Designing a minibinder against the putative HNH nuclease YajD

The target was the putative HNH nuclease YajD, or possibly one domain of it: MPDLRFTVCPRCKRLKPQLGGLRYCSECEAEVKRERAERRDYKREYEKRQAKEDPRYRRFYKSREWRMTSRQYAVDHGHRCEECGAVGTDVHHVQPIQTEEGWRRRFDQSNLRLLCVKCHNKAHGREFGQFHV

The starting design was a 68-residue minibinder: MDEVDELIDELEEAMDYPYGPHSFWADLLEKLEERVANGRYDRDFLRQVAAEITDPDARAFLEVYIEQ

Modelled complex:
């Protein structure tokens, strides 16, 4: 056998041949590549969802001002869902921005709630179902 | 260590996305749950990441996730 130096793979903790440019063993290198590609994929899926919005509302949700407002709102509420206390992931508009009042109040913290995935899905379904004529 | 830096980078990138509808944060949370479920991340790993994050909002998000 050629003289091989071995190190511990940081991820799986098994001994691996020391290869110059590689941090992980070959199996873990492949897994890291897939996970990095997966991260790019869900970023791409998020962008696809944003592209389906009416351009007016898409521009609003991508705006720096909305990003800062929604982030500050989540900070002010400790990143906790206001309904159940689980980690909050969505700053929800009580009055939808598609209405005149909601658009006027799109940055008003009184028109915002921080919700987790579960509570957001409940509010989303209730909101659309209840507003059908 | 390198995995710690990778998750910090992922959380910091998420800070560029709003909390509005179609939340990028919900997608990130789903991936965190998968990694925890398959054993890649344990509690000690997540606590190490939280201790090393310098962005206080990313740290607070992760700390709430760990606590729940």
């Amino acid at each position: 056998m050629p003289d091989l130096r071995f190190t511990v793979c940081p991820r799986c903790k098994r001994l691996k041949p020391q290869l110059g440019g590689l941090r992980y063993c070959s199996e873990c290198e492949a897994e890291v590549k897939r996970e990095r590609a997966e991260r790019r994929d869900y970023k791409r899926e998020y962008e696809k969802r944003q592209a389906k919005e009416d351009p007016r509302y898409r521009r609003f949700y991508k705006s720096r001002e909305w990003r800062m407002t929604s982030r500050q709102y989540a900070v002010d509420h400790g990143h906790r869902c206001e309904e159940c206390g689980a980690v909050g992931t969505d700053v929800h508009h009580v009055q939808p921005i598609q209405t005149e009042e909601g658009w006027r109040r799109r940055f008003d913290q009184s028109n915002l709630r921080l919700l987790c995935v579960k509570c957001h899905n409940k509010a989303h379904g209730r909101e659309f179902g209840q507003f059908h004529v | 260590m390198d995995e710690v830096d990778e998750l910090i980078d992922e959380l910091e990138e998420a800070m560029d996305y709003p909390y509005g509808p179609h939340s990028f944060w919900a997608d990130l949370l789903e991936k965190l749950e998968e990694r925890v479920a398959n054993g890649r991340y344990d509690r000690d790993f997540l606590r190490q990441v939280a201790a090393e994050i310098t962005d206080p909002d990313a740290r607070a998000f992760l700390e709430v996730y760990i606590e729940q």

The site spanned a helical stretch of the target rich in arginine and tyrosine (R39, Y42, K43, Y46, R49), a patch around W66, S70 and R71, and a loop and strand from H79 to V91. The binder met it with helices 1, 2 and 4 and the loop after helix 1. Every structure and outcome here was computed, not measured. Each variant was built on the incumbent, the best binder so far, and compared with it.

Y17->F decreased predicted affinity. This binder loop residue still lay against target K43 and Y46, but the salt bridges from binder E13 to target K43 and binder D27 to target R49 disappeared. Removing the hydroxyl may have subtly shifted the neighborhood.

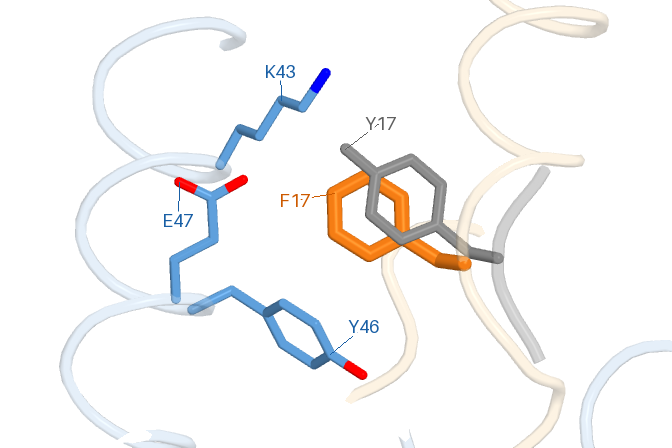
Binder Y17->F beside target K43, Y46 and E47, with the old side chain gray, the new one orange and target residues blue. In every panel, a dashed line is a polar contact in that particular model; the text follows the consensus of the predictions, so the two can differ.

D2->A/E3->P/L28->R left the modelled interaction about the same, and the incumbent stayed. In helix 1, A2 gave up a salt bridge to target R23, while P3 nestled against target P10, R11 and Y24. In helix 2, R28 met the like-charged target R39. Gains and losses may have cancelled.

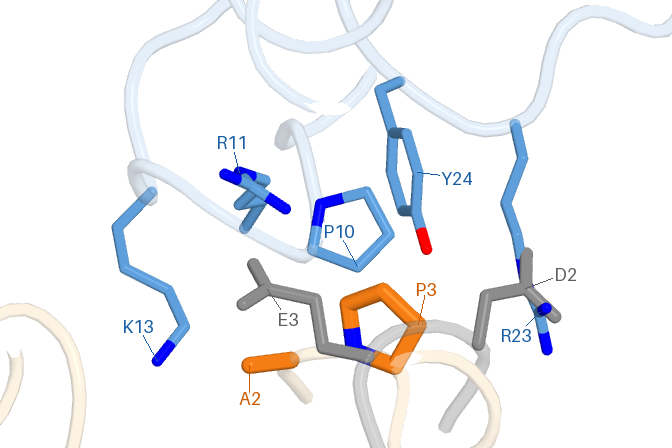
Binder D2->A/E3->P with target P10, R11, K13, R23 and Y24.

E3->D/M15->F/L28->A was expected to reduce affinity. Binder E3 had rested on target R11 and M15 on target R71, while L28 only grazed target Y42. The variant could not be placed reliably, so the contacts offered no explanation.

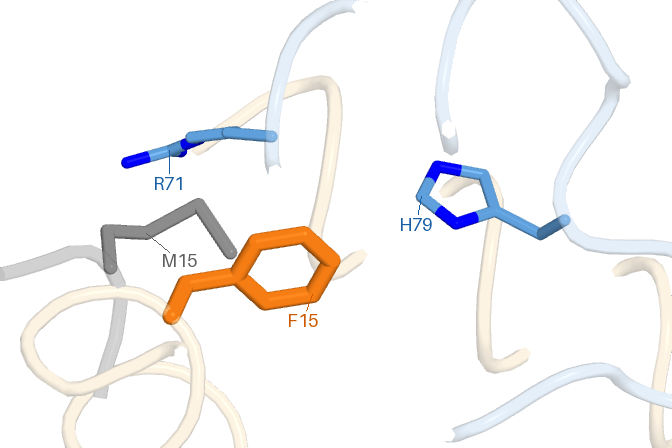
Binder M15->F near target R71 and H79.

With M15->S/R40->E/Y65->H, predicted affinity fell sharply. The substitutions shortened the side chain lying on target R71, reversed the charge paired with target E35, and replaced a tyrosine at the edge of target V87. No dependable complex emerged, and no single substitution could be blamed.

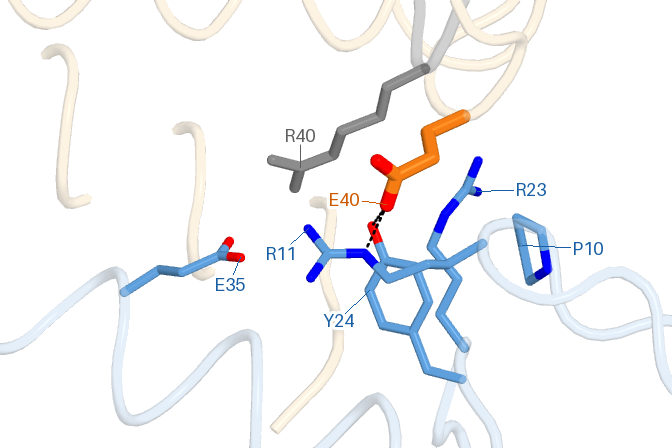
Binder R40->E among target P10, R11, R23, Y24 and E35.

Y17->W/F24->I/D57->K made the modelled interaction much weaker. Binder Y17 and F24 had shared target K43 and Y46, and D57 in helix 4 had formed a salt bridge with target R71. Reshaping the aromatic pair or facing arginine with lysine could each have hurt, but the binding geometry was too uncertain to tell.

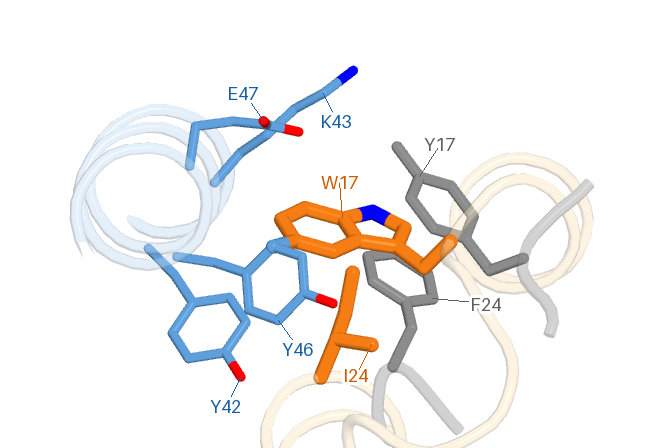
Binder Y17->W/F24->I with target Y42, K43, Y46 and E47.

Q68->K lowered predicted affinity. The binder's terminal glutamine had hydrogen-bonded to the backbone of target V87, whereas lysine found no lasting partner. Binder E13 also lost its salt bridge to target R39. A neutral amide seemed the better match for this backbone.

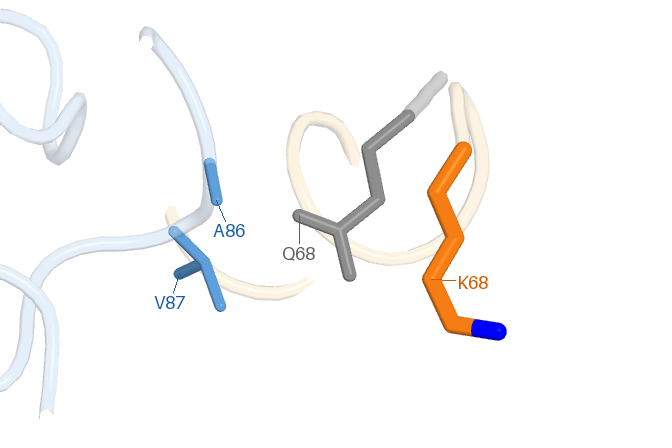
Binder Q68->K beside target A86 and V87.

Y19->F increased predicted affinity and became the incumbent. The binder's loop tyrosine had sat among target S70, R71, A74 and the T89 to V91 strand. Phenylalanine kept most of that seat and added target H79, while its backbone hydrogen bond moved from target V91 to S70. The pocket apparently suited a ring with no polar hydroxyl to accommodate.

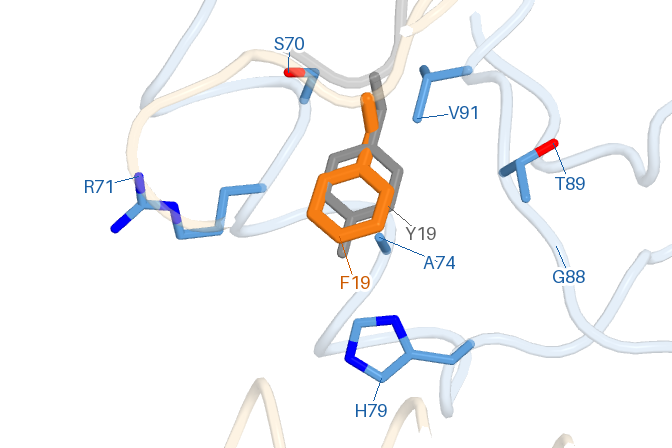
Binder Y19->F among target S70, R71, A74, H79, G88, T89 and V91.

F19->E was expected to reduce affinity greatly. The binder adopted a different orientation, and the glutamate merely brushed target R67. Even with target R71 nearby, a negative charge seemed a poor replacement for the ring's nonpolar surface.

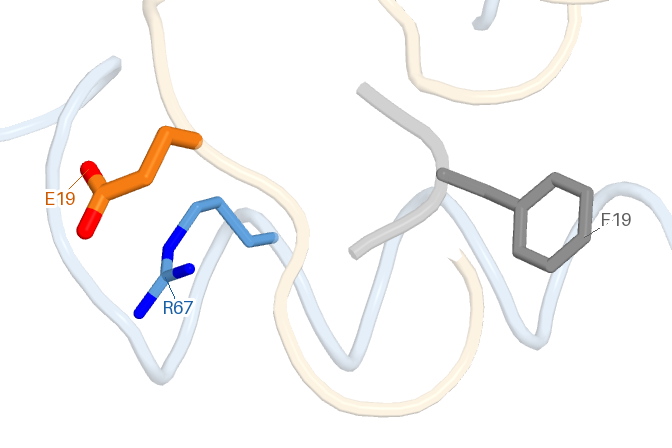
Binder F19->E near target R67, with the old binder laid onto the new pose.

The modelled interaction got stronger with F61->W, which was carried forward. In helix 4, phenylalanine had leaned on target H79, V87 and T89. Tryptophan kept H79 and V87, let go of T89, and hydrogen-bonded to the backbone of target G88. An indole offers both a broad face and an NH donor, which plausibly explained the gain.

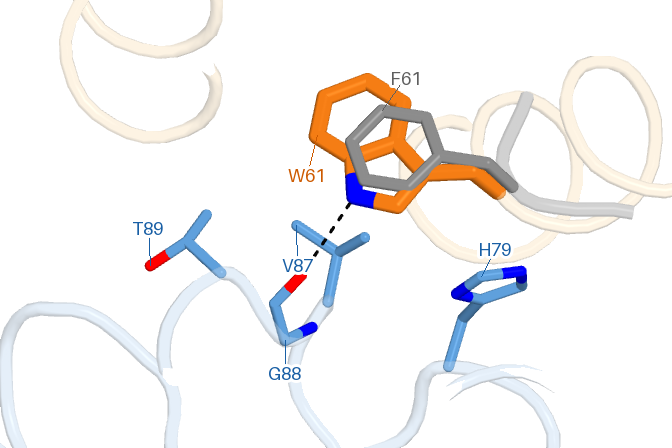
Binder F61->W with target H79, V87, G88 and T89.

D9->L/F19->I/Y65->H brought a large decrease in predicted affinity. Binder I19 held the target strand but no longer packed against S70, R71, A74 or H79. Binder H65 loosened the tyrosine's contact with target V87, and L9, replacing an aspartate that had skimmed target R39, found no partner. Losing the ring at 19 was a likely contributor, though it was not isolated here.

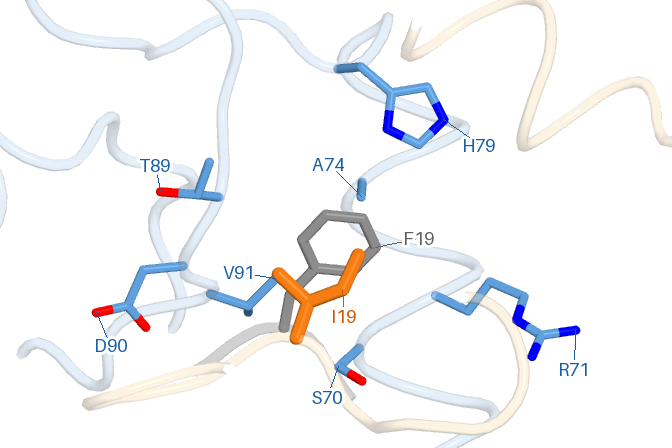
Binder F19->I among target S70, R71, A74, H79, T89, D90 and V91.

E6->H/Y65->I/E67->D was expected to enhance affinity, and all three joined the incumbent. Binder H6 traded salt bridges with target R36 and R39 for packing on V32. Binder I65 stayed on target V87, and the shorter D67 lost the salt bridge to target R80. The binder loop also adjusted, with backbone hydrogen bonds forming from F19 to target V91 and from G20 to target W66. Those salt bridges were evidently dispensable in this combination, but the credit could not be divided.

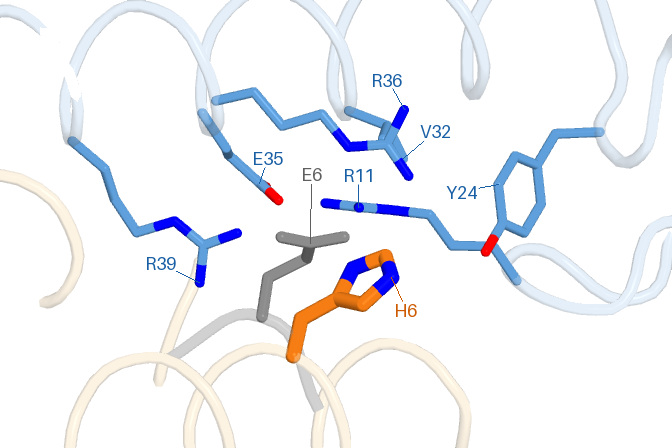
Binder E6->H with target R11, Y24, V32, E35, R36 and R39.

After S23->I, the modelled interaction was far weaker. The loop serine had sat against target R49. Isoleucine lay on target Y46 instead, which binder H22 stopped touching, and binder E10 lost its hydrogen bond to target Y42. The branched side chain probably crowded its neighbors.

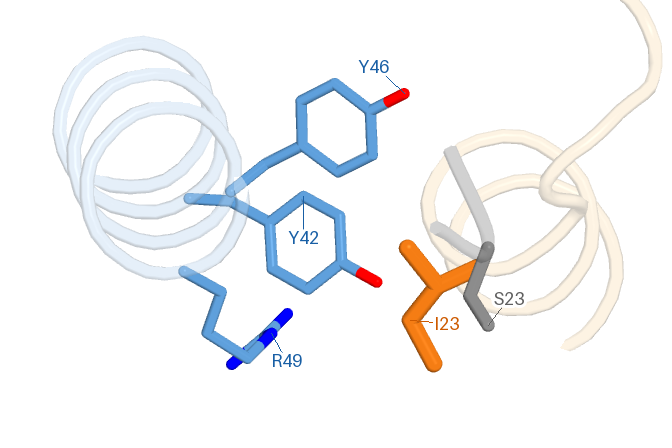
Binder S23->I beside target Y42, Y46 and R49.

Predicted affinity dropped steeply with E10->K. In helix 1, the glutamate had lain along target R39 and hydrogen-bonded to target Y42. Lysine lost that bond and put a positive charge beside the arginine, suggesting that this spot favored an acid.

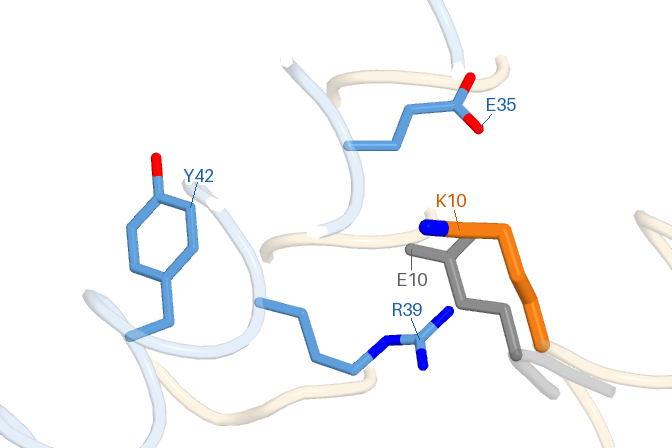
Binder E10->K near target E35, R39 and Y42.

H6->F/W25->Y/R40->E was expected to cut affinity substantially. Binder F6 moved from target V32 to R36, while Y25 stayed on target T89. Binder E40 exchanged arginine's salt bridge with target E35 for one with R11 and hydrogen-bonded to target Y24. That looked attractive locally, but the binder shifted, losing the hydrogen bonds from E10 to target Y42 and from F19 to target S70. The new contacts may have come at the expense of more valuable ones.

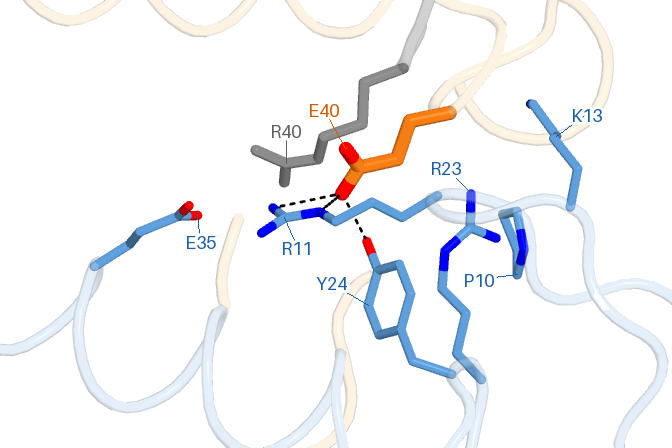
Binder R40->E with target P10, R11, K13, R23, Y24 and E35.

R35->Y weakened the modelled interaction considerably. This helix 2 arginine had formed a salt bridge with target E38, which tyrosine hardly reached. The bond from binder E10 to target Y42 vanished too. The charge pair may have steadied this side of the interface.

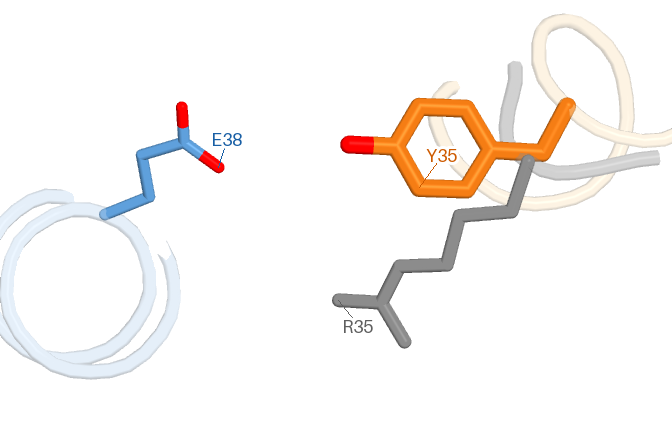
Binder R35->Y beside target E38.

F24->D caused a large loss of predicted affinity. At the start of helix 2, the ring had nested among target Y42, K43 and Y46. Aspartate held no consistent contact, the binder slid, and its E10 came away from target R39 and Y42. A small charged group presumably could not stand in for aromatic packing.

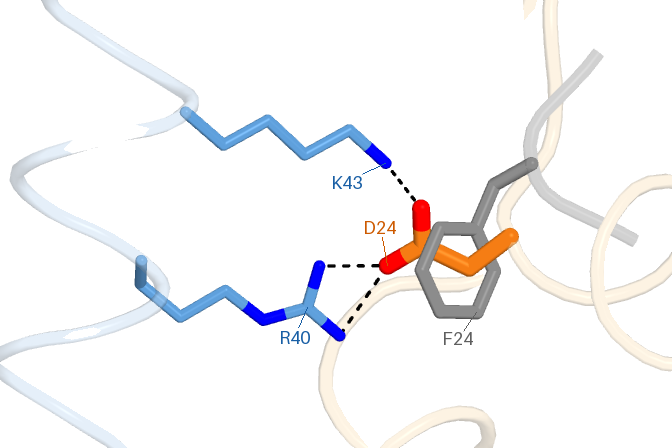
Binder F24->D near target R40 and K43, with the old binder laid onto the new pose.

For V64->W, predicted affinity decreased markedly. The helix 4 valine had fitted against target H79, R80 and V87. Tryptophan may simply have been too large, although the variant yielded no trustworthy arrangement to confirm it.

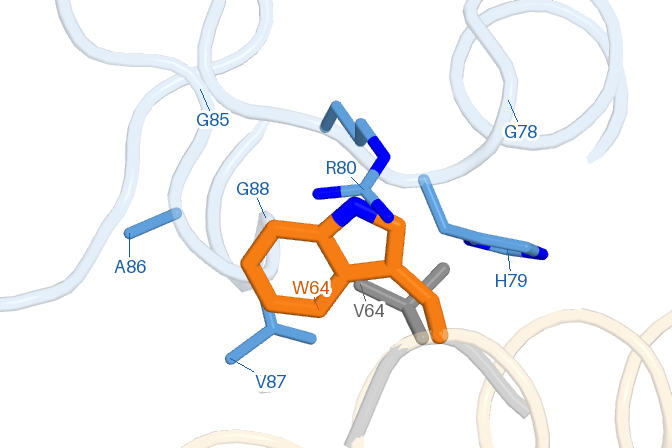
Binder V64->W near target G78, H79, R80 and G85 to G88, with the variant laid onto the earlier design's pose.

E10->Q made the modelled interaction much weaker. Despite its similar shape, glutamine kept neither the contact with target R39 nor the hydrogen bond to target Y42. Together with the lysine result, this pointed to the negative charge itself as important.

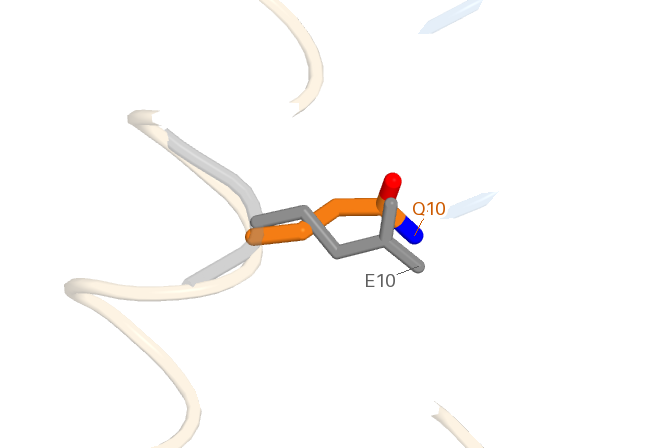
Binder E10->Q, with the old binder laid onto the new pose and no target residue close enough to draw.

The best design overall carried E6->H/Y19->F/F61->W/Y65->I/E67->D. Its predicted affinity was far higher than the starting design's, and its interface was modelled with confidence: MDEVDHLIDELEEAMDYPFGPHSFWADLLEKLEERVANGRYDRDFLRQVAAEITDPDARAWLEVIIDQ

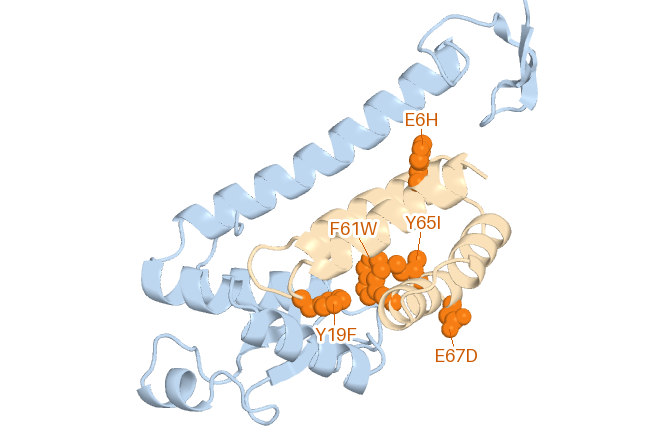
The whole final complex, with the target pale blue, the binder pale orange and side chains that differ from the start as orange spheres.

The predictions favored aromatic anchors on the binder: F19 against target S70, R71, A74 and H79; F24 among target Y42, K43 and Y46; and W61 on target H79 and V87, hydrogen-bonded to the G88 backbone. Around them, they favored tyrosine at binder position 17, glutamine at 68, and compact side chains at 23 and 64. Charge appeared to matter at particular spots, with an acid at binder position 10 facing target R39 and Y42, and arginine at 35 facing target E38. H6, I65 and D67 were supported only as a set. The changes to avoid, on these predictions, were acids in place of the rings at 19 and 24, extra bulk at 23 or 64, and loss of the charge at 10 or 35.